Student: The target is a Co-chaperone DjlA N-terminal domain-containing protein from Alteromonadaceae, possibly just one domain of it: MKFDLFLKSMDMGHCHDQKQREALFDLVLFLIVADGVITEQESEFMHKWLDTIEWNADLSKEEYYTTTLIKCYAAIKTDTVEDYLTHRAKLLIDEDMKQQAMQLVRDVAIADDELDAAEQQAIDLLSELLEK

The starting binder is an antibody Fv, numbered sequentially along each chain: VH: QVQLVQSGAEVAKPGTSVKLSCKASGYTFTRRAIQWVKQRPGQGLEWIGTINPYKNLAGYAQKFQGKATLTADKSSKTVYMHLSSLASEDSAVYYCARGGGKRREGMDYWGQGTSVTVSS VL: DIVMTQSHLSMSTSLGDPVSITCKASQDIYKDLAWYQQKPGQSPRRLIYSASTRAIGVPDRFTGSGAGTDFTFTISSVQAEDLAVYYCQQYFSLPRTFGGGTKLEIK

Here is the predicted structure of the unmutated complex.
Amino acid sequence: MKFDLFLKSMDMGHCHDQKQREALFDLVLFLIVADGVITEQESEFMHKWLDTIEWNADLSKEEYYTTTLIKCYAAIKTDTVEDYLTHRAKLLIDEDMKQQAMQLVRDVAIADDELDAAEQQAIDLLSELLEK
Amino acid sequence: QVQLVQSGAEVAKPGTSVKLSCKASGYTFTRRAIQWVKQRPGQGLEWIGTINPYKNLAGYAQKFQGKATLTADKSSKTVYMHLSSLASEDSAVYYCARGGGKRREGMDYWGQGTSVTVSS
Amino acid sequence: DIVMTQSHLSMSTSLGDPVSITCKASQDIYKDLAWYQQKPGQSPRRLIYSASTRAIGVPDRFTGSGAGTDFTFTISSVQAEDLAVYYCQQYFSLPRTFGGGTKLEIK
């Protein structure tokens, strides 16, 4: 459902900076798990999307996914969402990466029937940090 | 108790526009999307679009792009649908409905519907 | 757009008999399907979501089943108040789409 919208709006193929690719992936994963549960469909989308990304890091894609998922849940549980999202969003310095992140935020907000507090907070913060 | 109360029936001339309203109560207005559905006389249900009231973000079925515009007013807990360039095929009952819970589970509460009649 | 097809425009049944209404999606929608009941002159009412979960307050005689592309809505013992049109609706992707509806008539 929201993943069809993601697939249509995603274009990761031209960014060569590994840290920006990681930051965008982290933001996407956070928005997907913001309601506290990841579904099989969401997991399949994330793996499919991750498979399309050029990857030049010490951790494998699988290890990065698992580690990032744990970090997302920890930020929610410990109420450190603002610090986490601010750190990841500030790594996005290319304008096309910022625009992709904001399009993602809009697509998630349109596709979701319920926006909980964590998701609302993420949308507000990312809008401030990434939009002019 | 959740309620969606829609504005009254409209009669309009071709080429004009109307603005329908859907007032929500009984839940946190900004936490749930409101979706809109069209039903022509004797016909089935057509999905028009959805709006997230928190950020006024709307999405539409392609057939309704440029025809329908959704907005939300947080202070009045009301969603509006503006229908432009009215034609005979726009004569229908229009429903607003609240999006389901965290997993998007359909539309759980429906307004009573607003009848729009376009006549020359 | 995902096309939802209800192959029967109407079905007739007798009080107390079971009835099944089918709905087919043009692509895999997993279990992201709802069933609505619309009685004459009324707004639609959600009966089933997630293909098989009954909404709160919906009688046990209403059930849903299926996943992927093929879905079935069943009334185990039809009652007089079940006279209505029944719609399936996918919420797997945007836009949401409805089936054409199946009118249940009671003899």

How does it sit?

Tutor: It centres on the target's acidic loop, D112 to D116. Heavy A33, Q35 and R104 and light R96 surround target D113, while heavy R31 and R32 follow target L115 and E114. CDR-H2 meets the helices bearing target R106 and D124, and light CDR-L3 reaches the target's N-terminus. All structures and binding outcomes here are computed by a model, not measured.

Student: Each trial is compared with the best design so far, the parent. Heavy E105, in CDR-H3, only grazes target D113. Does E105Q make a better binder?

Tutor: No, the two are predicted to be on par. The glutamine also just grazes D113, and removing the charge makes no evident difference in this parent.

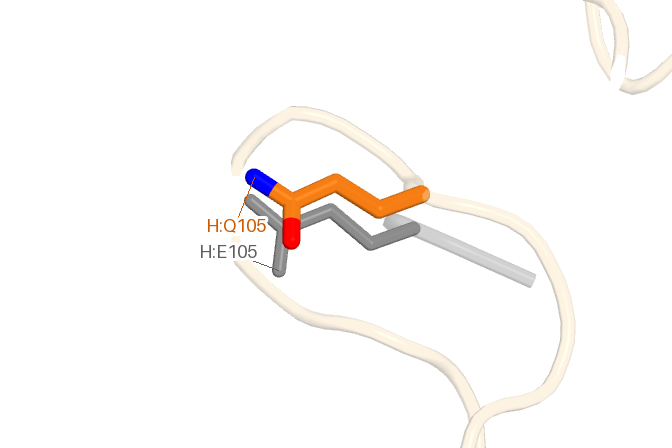
Heavy E105Q, with the old side chain gray and the new one orange; target residues, blue in these close-ups, are too distant to appear here. In every panel, a dashed line is a polar contact in that particular model; the discussion ignores those that don't recur across predictions.

Student: Heavy K102 rests against target D35, and its backbone hydrogen-bonds to target E114. Could K102V give a tighter hold?

Tutor: No, the predicted hold is looser. The model cannot place this variant reliably, so any reason is tentative, but a short, branched valine may suit these acidic surroundings less than a flexible, positive lysine.

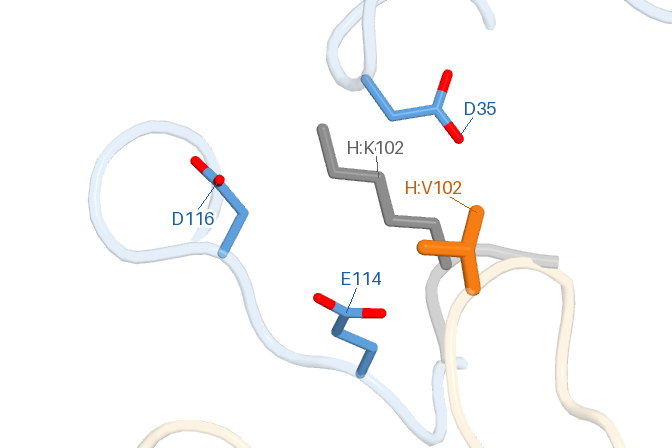
Heavy K102V with target D35, E114 and D116.

Student: Heavy L57, in CDR-H2, lies against target R106, and heavy E105 skims target D113. Does L57N+E105K bind more tightly?

Tutor: No, predicted binding is essentially unchanged. The asparagine sits against target A109, and the lysine finds no lasting partner. Heavy R104 gains a salt bridge to target D112 while light L94 loses target A111, so small changes may cancel.

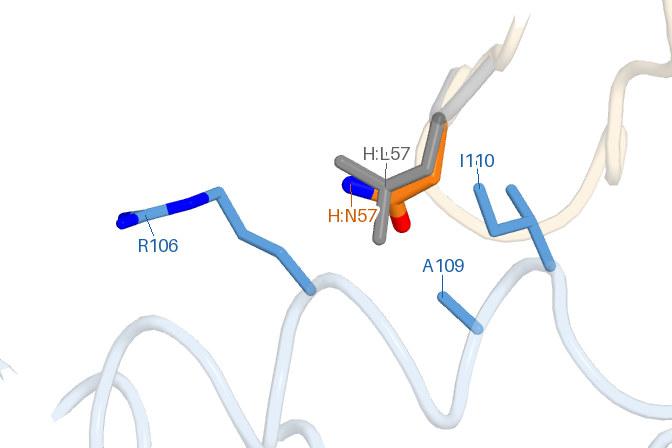
Heavy L57N with target R106, A109 and I110.

Student: Heavy A33, in CDR-H1, touches target D113 and shares a backbone hydrogen bond with it. Heavy R104, in CDR-H3, also presses on D113. Does A33S+R104G leave affinity intact?

Tutor: Predicted affinity actually increases, and this becomes the parent. Serine keeps alanine's contacts and adds a hydrogen bond to D113, while the glycine hardly reaches it. Heavy R103 now forms salt bridges with target D35 and E42. A small hydroxyl suits an enclosed aspartate, and glycine may let CDR-H3 resettle, but neither edit can be credited alone.

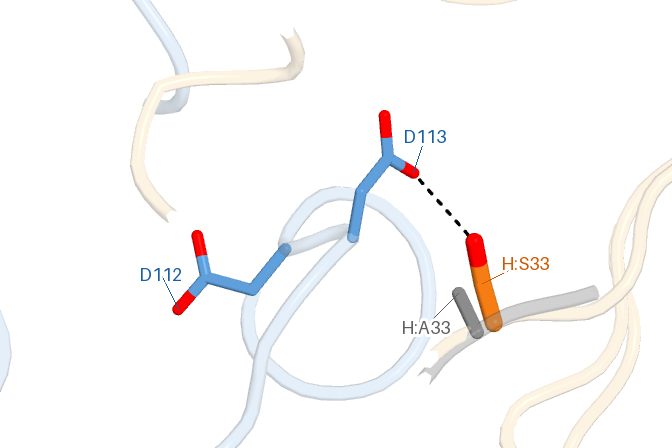
Heavy A33S with target D112 and D113.

Student: Heavy G101 brushes target D113 and E114, and light L94 nestles against target I110 and A111. What's the verdict on heavy G101R + light L94Y?

Tutor: Unfavorable: weaker predicted binding. The arginine only skims E114. The tyrosine contacts target L5 and A111 and hydrogen-bonds to the backbone of I110 and A111, but light R96 loses its own bond to A111. The ring may displace a useful interaction, though either edit could be responsible.

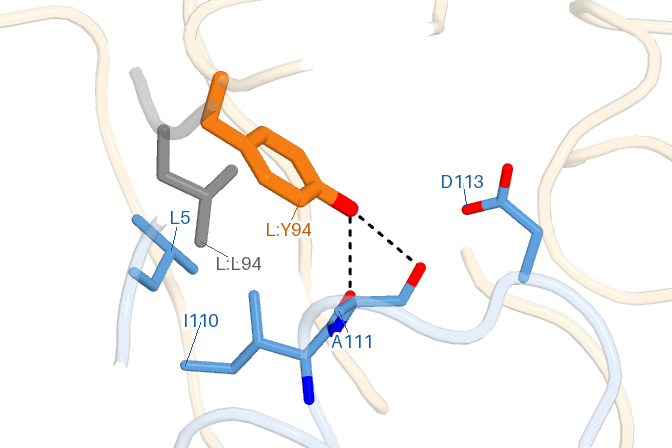
Light L94Y with target L5, I110, A111 and D113.

Student: Heavy Y54 lies against target Q120 and D124, hydrogen-bonding to the latter, and light F92 touches target D4. Does heavy Y54F + light F92L gain or lose affinity?

Tutor: Neither, by the prediction. Phenylalanine keeps both packing contacts without the hydrogen bond, and the leucine just brushes target Q41. The heavy Y54 hydroxyl and light F92 ring both seem dispensable.

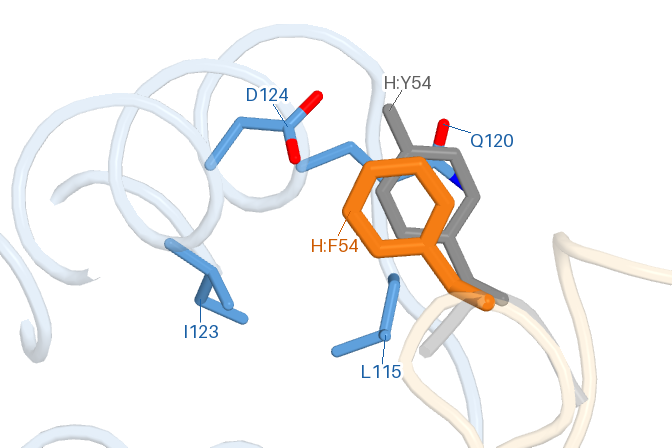
Heavy Y54F with target L115, Q120, I123 and D124.

Student: In the present parent, heavy E105 has no consistent target contact. Does E105Q make a better binder here?

Tutor: Yes, it is predicted to be the better binder and is carried forward. The glutamine only grazes target D113, and heavy R103 picks up target T39, which hardly explains the gain. Perhaps shedding a negative charge near the acidic loop matters more once heavy R104 is gone. The same edit was neutral earlier, so context counts.

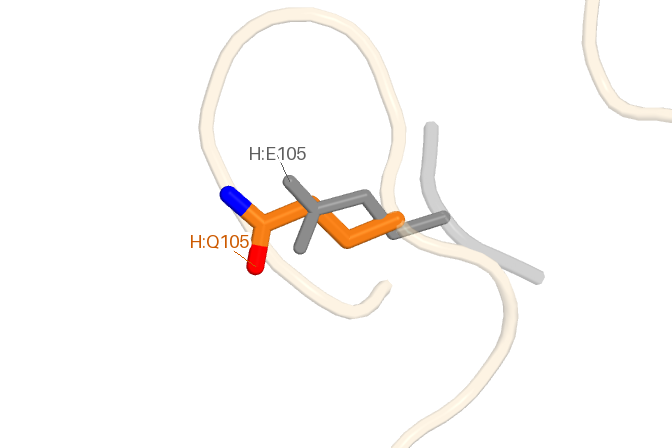
Heavy E105Q, with no target residue near enough to draw.

Student: Heavy S33 fits against target D113, hydrogen-bonding through both backbone and side chain. Could S33K give a tighter hold?

Tutor: No, the predicted hold is far looser, and no dependable pose emerges. Lysine complements aspartate in charge, but a site that accepts alanine and serine probably lacks room for it.

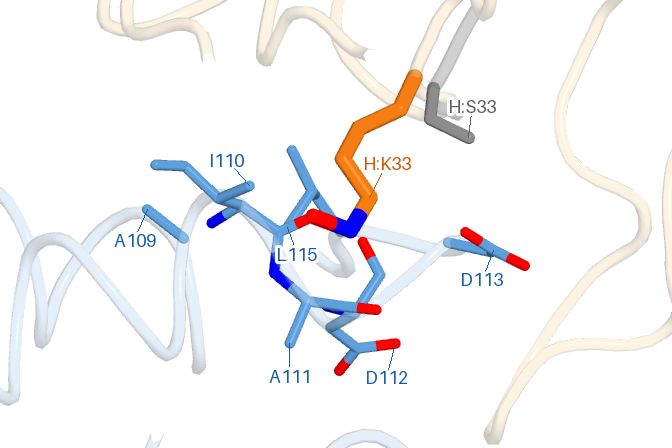
Heavy S33K with target A109 through D113 and L115.

Student: Heavy G101 lightly touches target D113 and E114. Does G101A bind more tightly?

Tutor: No, modelled binding is essentially unchanged. Alanine skims E114, and neighbouring heavy K102 stops packing there. A methyl group apparently fits without contributing much.

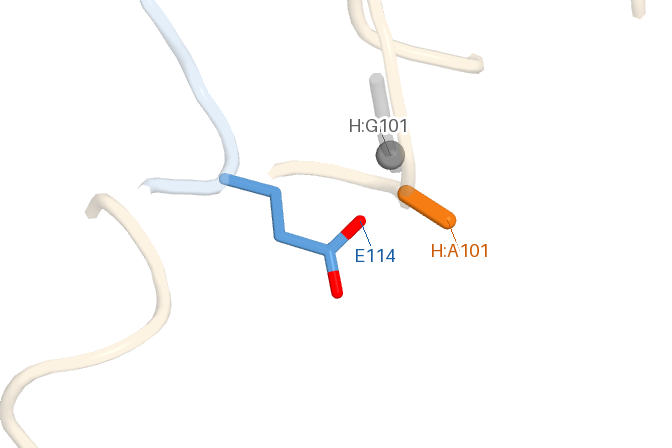
Heavy G101A with target E114.

Student: Heavy T50, in CDR-H2, just reaches target I110. Does T50Y leave affinity intact?

Tutor: No, predicted affinity drops sharply. The tyrosine does settle on I110, but light L94 loses both I110 and A111. The ring probably crowds the light chain off that hydrophobic patch.

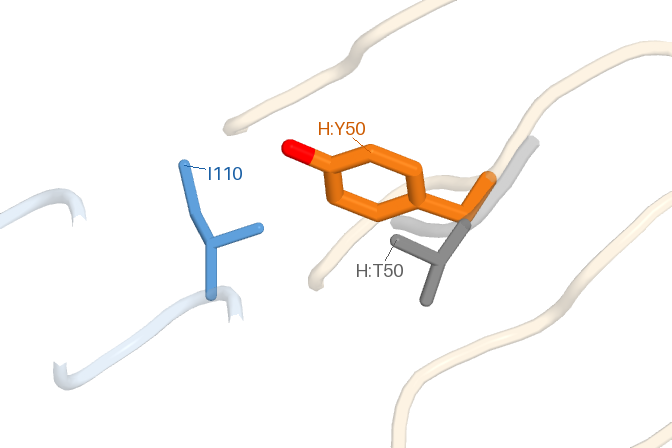
Heavy T50Y with target I110.

Student: What's the verdict on heavy G101R alone, replacing the glycine that brushes target D113 and E114?

Tutor: Indifferent: no real change is predicted. Arginine forms a salt bridge with E114, and heavy K102 gains backbone bonds to D113 and E114 but loses its salt bridge to target D35. That looks like an even trade. It also casts suspicion on light L94Y in the earlier pair, although the parent has since changed.

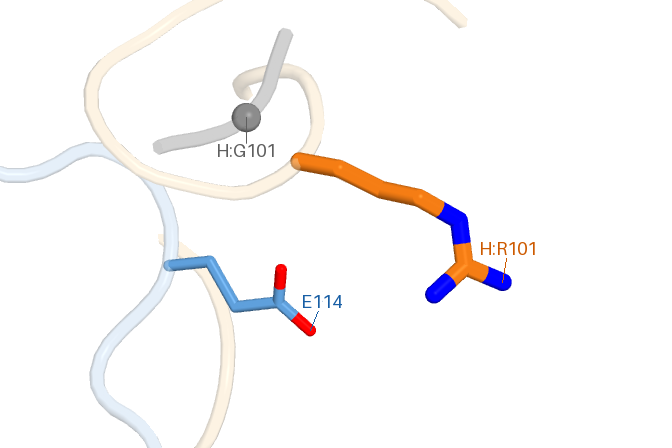
Heavy G101R with target E114.

Student: The backbone of heavy T30 hydrogen-bonds to target Q120, and heavy G99, in CDR-H3, is just within reach of target D113. Does T30I+G99M gain or lose affinity?

Tutor: It is predicted to lose affinity. Isoleucine lacks the Q120 bond and only brushes target L115. Methionine presses on D113, and heavy Q35 loses its hydrogen bond there. A greasy side chain may disturb the aspartate's polar partners, but the two edits are not separated.

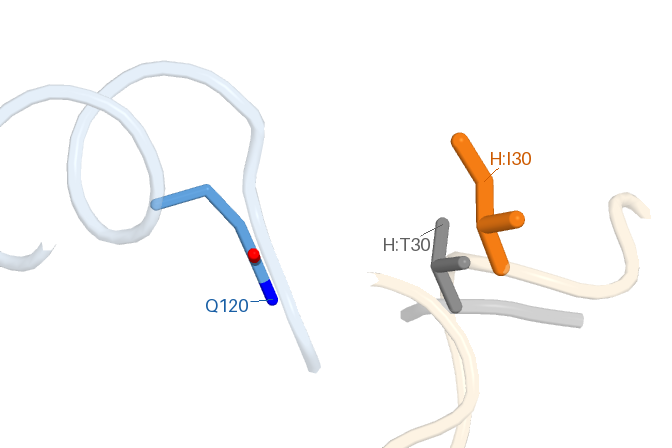
Heavy T30I with target Q120.

Student: Heavy Y54 still covers target Q120 and D124, while heavy G106, in CDR-H3, skims target D113. Does Y54S+G106K make a better binder?

Tutor: No, it is predicted to be a far poorer one. Serine scarcely reaches Q120, and heavy K55 and L57 lose their packing on target I123 and R106. The lysine forms a salt bridge with D113, but heavy S33 no longer packs there. Losing the ring, crowding D113, or both could be the cause.

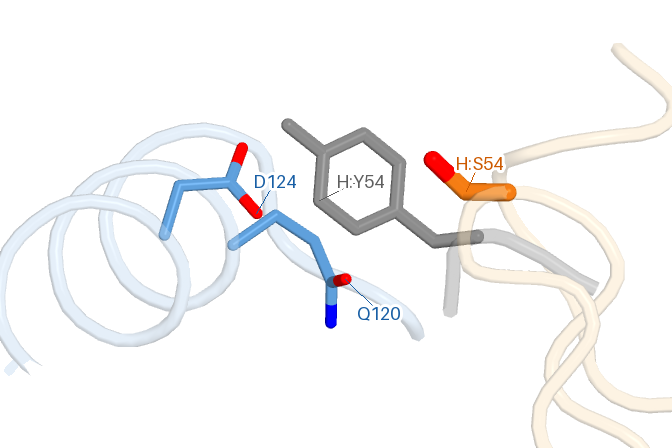
Heavy Y54S with target Q120 and D124.

Student: Heavy R31 touches target D116 and pairs backbone to backbone with target L115. Could R31K give a tighter hold?

Tutor: No, the predicted hold stays similar. Lysine loses the D116 contact but keeps the backbone bond and the positive charge, which may be what matters here.

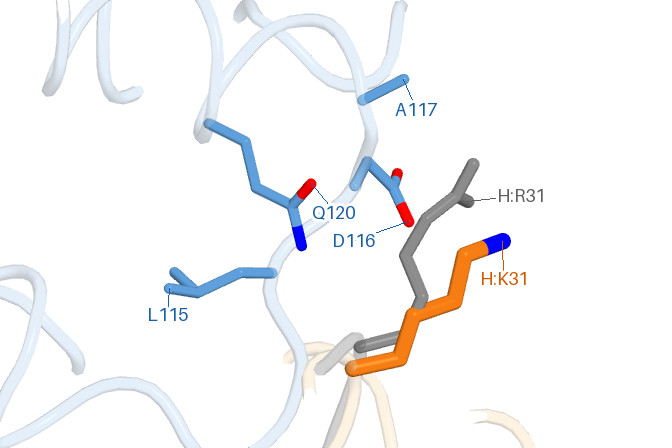
Heavy R31K with target L115, D116, A117 and Q120.

Student: Heavy G99 makes only glancing contact with target D113. Does G99H bind more tightly?

Tutor: No, predicted binding is weaker. Histidine packs against D113 and hydrogen-bonds to it, yet light R96 loses its bond to target A111, and heavy K102 and R103 lose contacts with target D35 and E42. Methionine here was also part of a weaker design, so bulk, polar or not, is the likely problem.

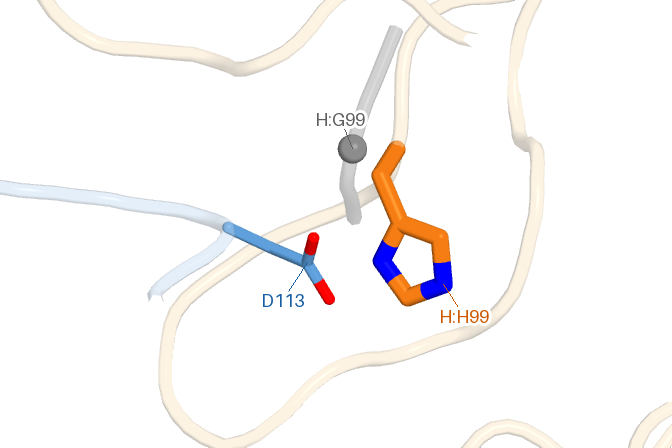
Heavy G99H with target D113.

Student: Light Y91, in CDR-L3, hardly touches target M1. Does Y91F leave affinity intact?

Tutor: Yes, predicted affinity is intact. Phenylalanine makes the same faint contact, so the hydroxyl seems to add little. The salt bridge from heavy K102 to target D35 disappears without evident cost.

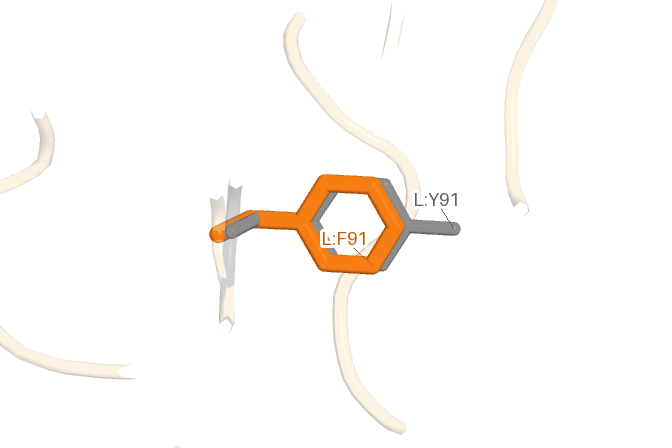
Light Y91F, with no target residue near enough to draw.

Student: Heavy K55, in CDR-H2, leans on target I123 and forms a salt bridge with target D124. What's the verdict on K55Y?

Tutor: Favorable: stronger predicted binding, so it is kept. Tyrosine packs against target A109, L115, I123 and D124, and hydrogen-bonds to D124 and the backbone of target Q120. Heavy Y54 gives up D124 and gains L115. The ring probably fills a hydrophobic patch better than lysine, while its hydroxyl still finds polar partners.

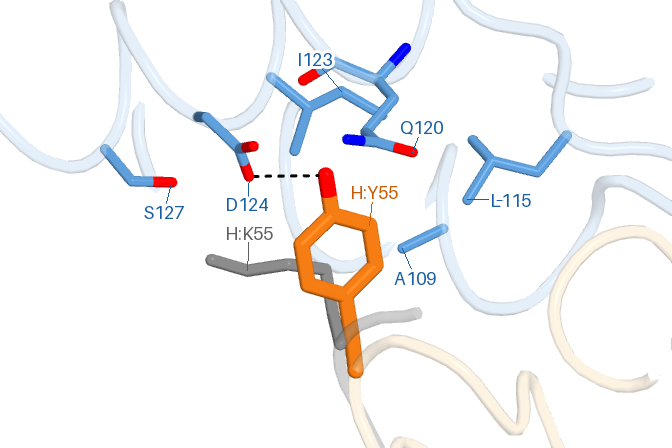
Heavy K55Y with target A109, L115, Q120, I123, D124 and S127.

Student: Which design is best overall?

Tutor: The one carrying heavy A33S+K55Y+R104G+E105Q. It is predicted to bind far better than the start, with moderate confidence in the modelled interface: VH: QVQLVQSGAEVAKPGTSVKLSCKASGYTFTRRSIQWVKQRPGQGLEWIGTINPYYNLAGYAQKFQGKATLTADKSSKTVYMHLSSLASEDSAVYYCARGGGKRGQGMDYWGQGTSVTVSS VL: DIVMTQSHLSMSTSLGDPVSITCKASQDIYKDLAWYQQKPGQSPRRLIYSASTRAIGVPDRFTGSGAGTDFTFTISSVQAEDLAVYYCQQYFSLPRTFGGGTKLEIK

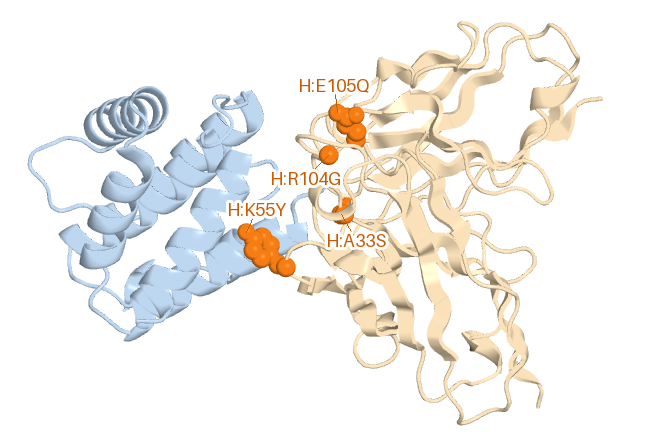
The whole final complex, target pale blue and binder pale orange, with side chains that differ from the start as orange spheres.

Student: What does this target want from a binder?

Tutor: The predictions favor a snug polar socket for target D113, built from heavy S33, heavy Q35 and light R96, with backbone bonds from heavy R31 and S33 along the loop. They favor aromatic rings at heavy 54 and 55, with tyrosine at 55 covering target A109, L115 and I123. Leucine remains the supported choice at light 94, beside target L5 and A111. In CDR-H3, they favor lysine over valine at heavy 102 and, alongside heavy S33 and G104, neutral glutamine at 105.

They disfavor large side chains at heavy 33, 50 and 99, and the pairing of serine at heavy 54 with lysine at 106. Although the target surface is acidic, an added salt bridge or hydrogen bond brings no predicted gain when it displaces the contacts already there.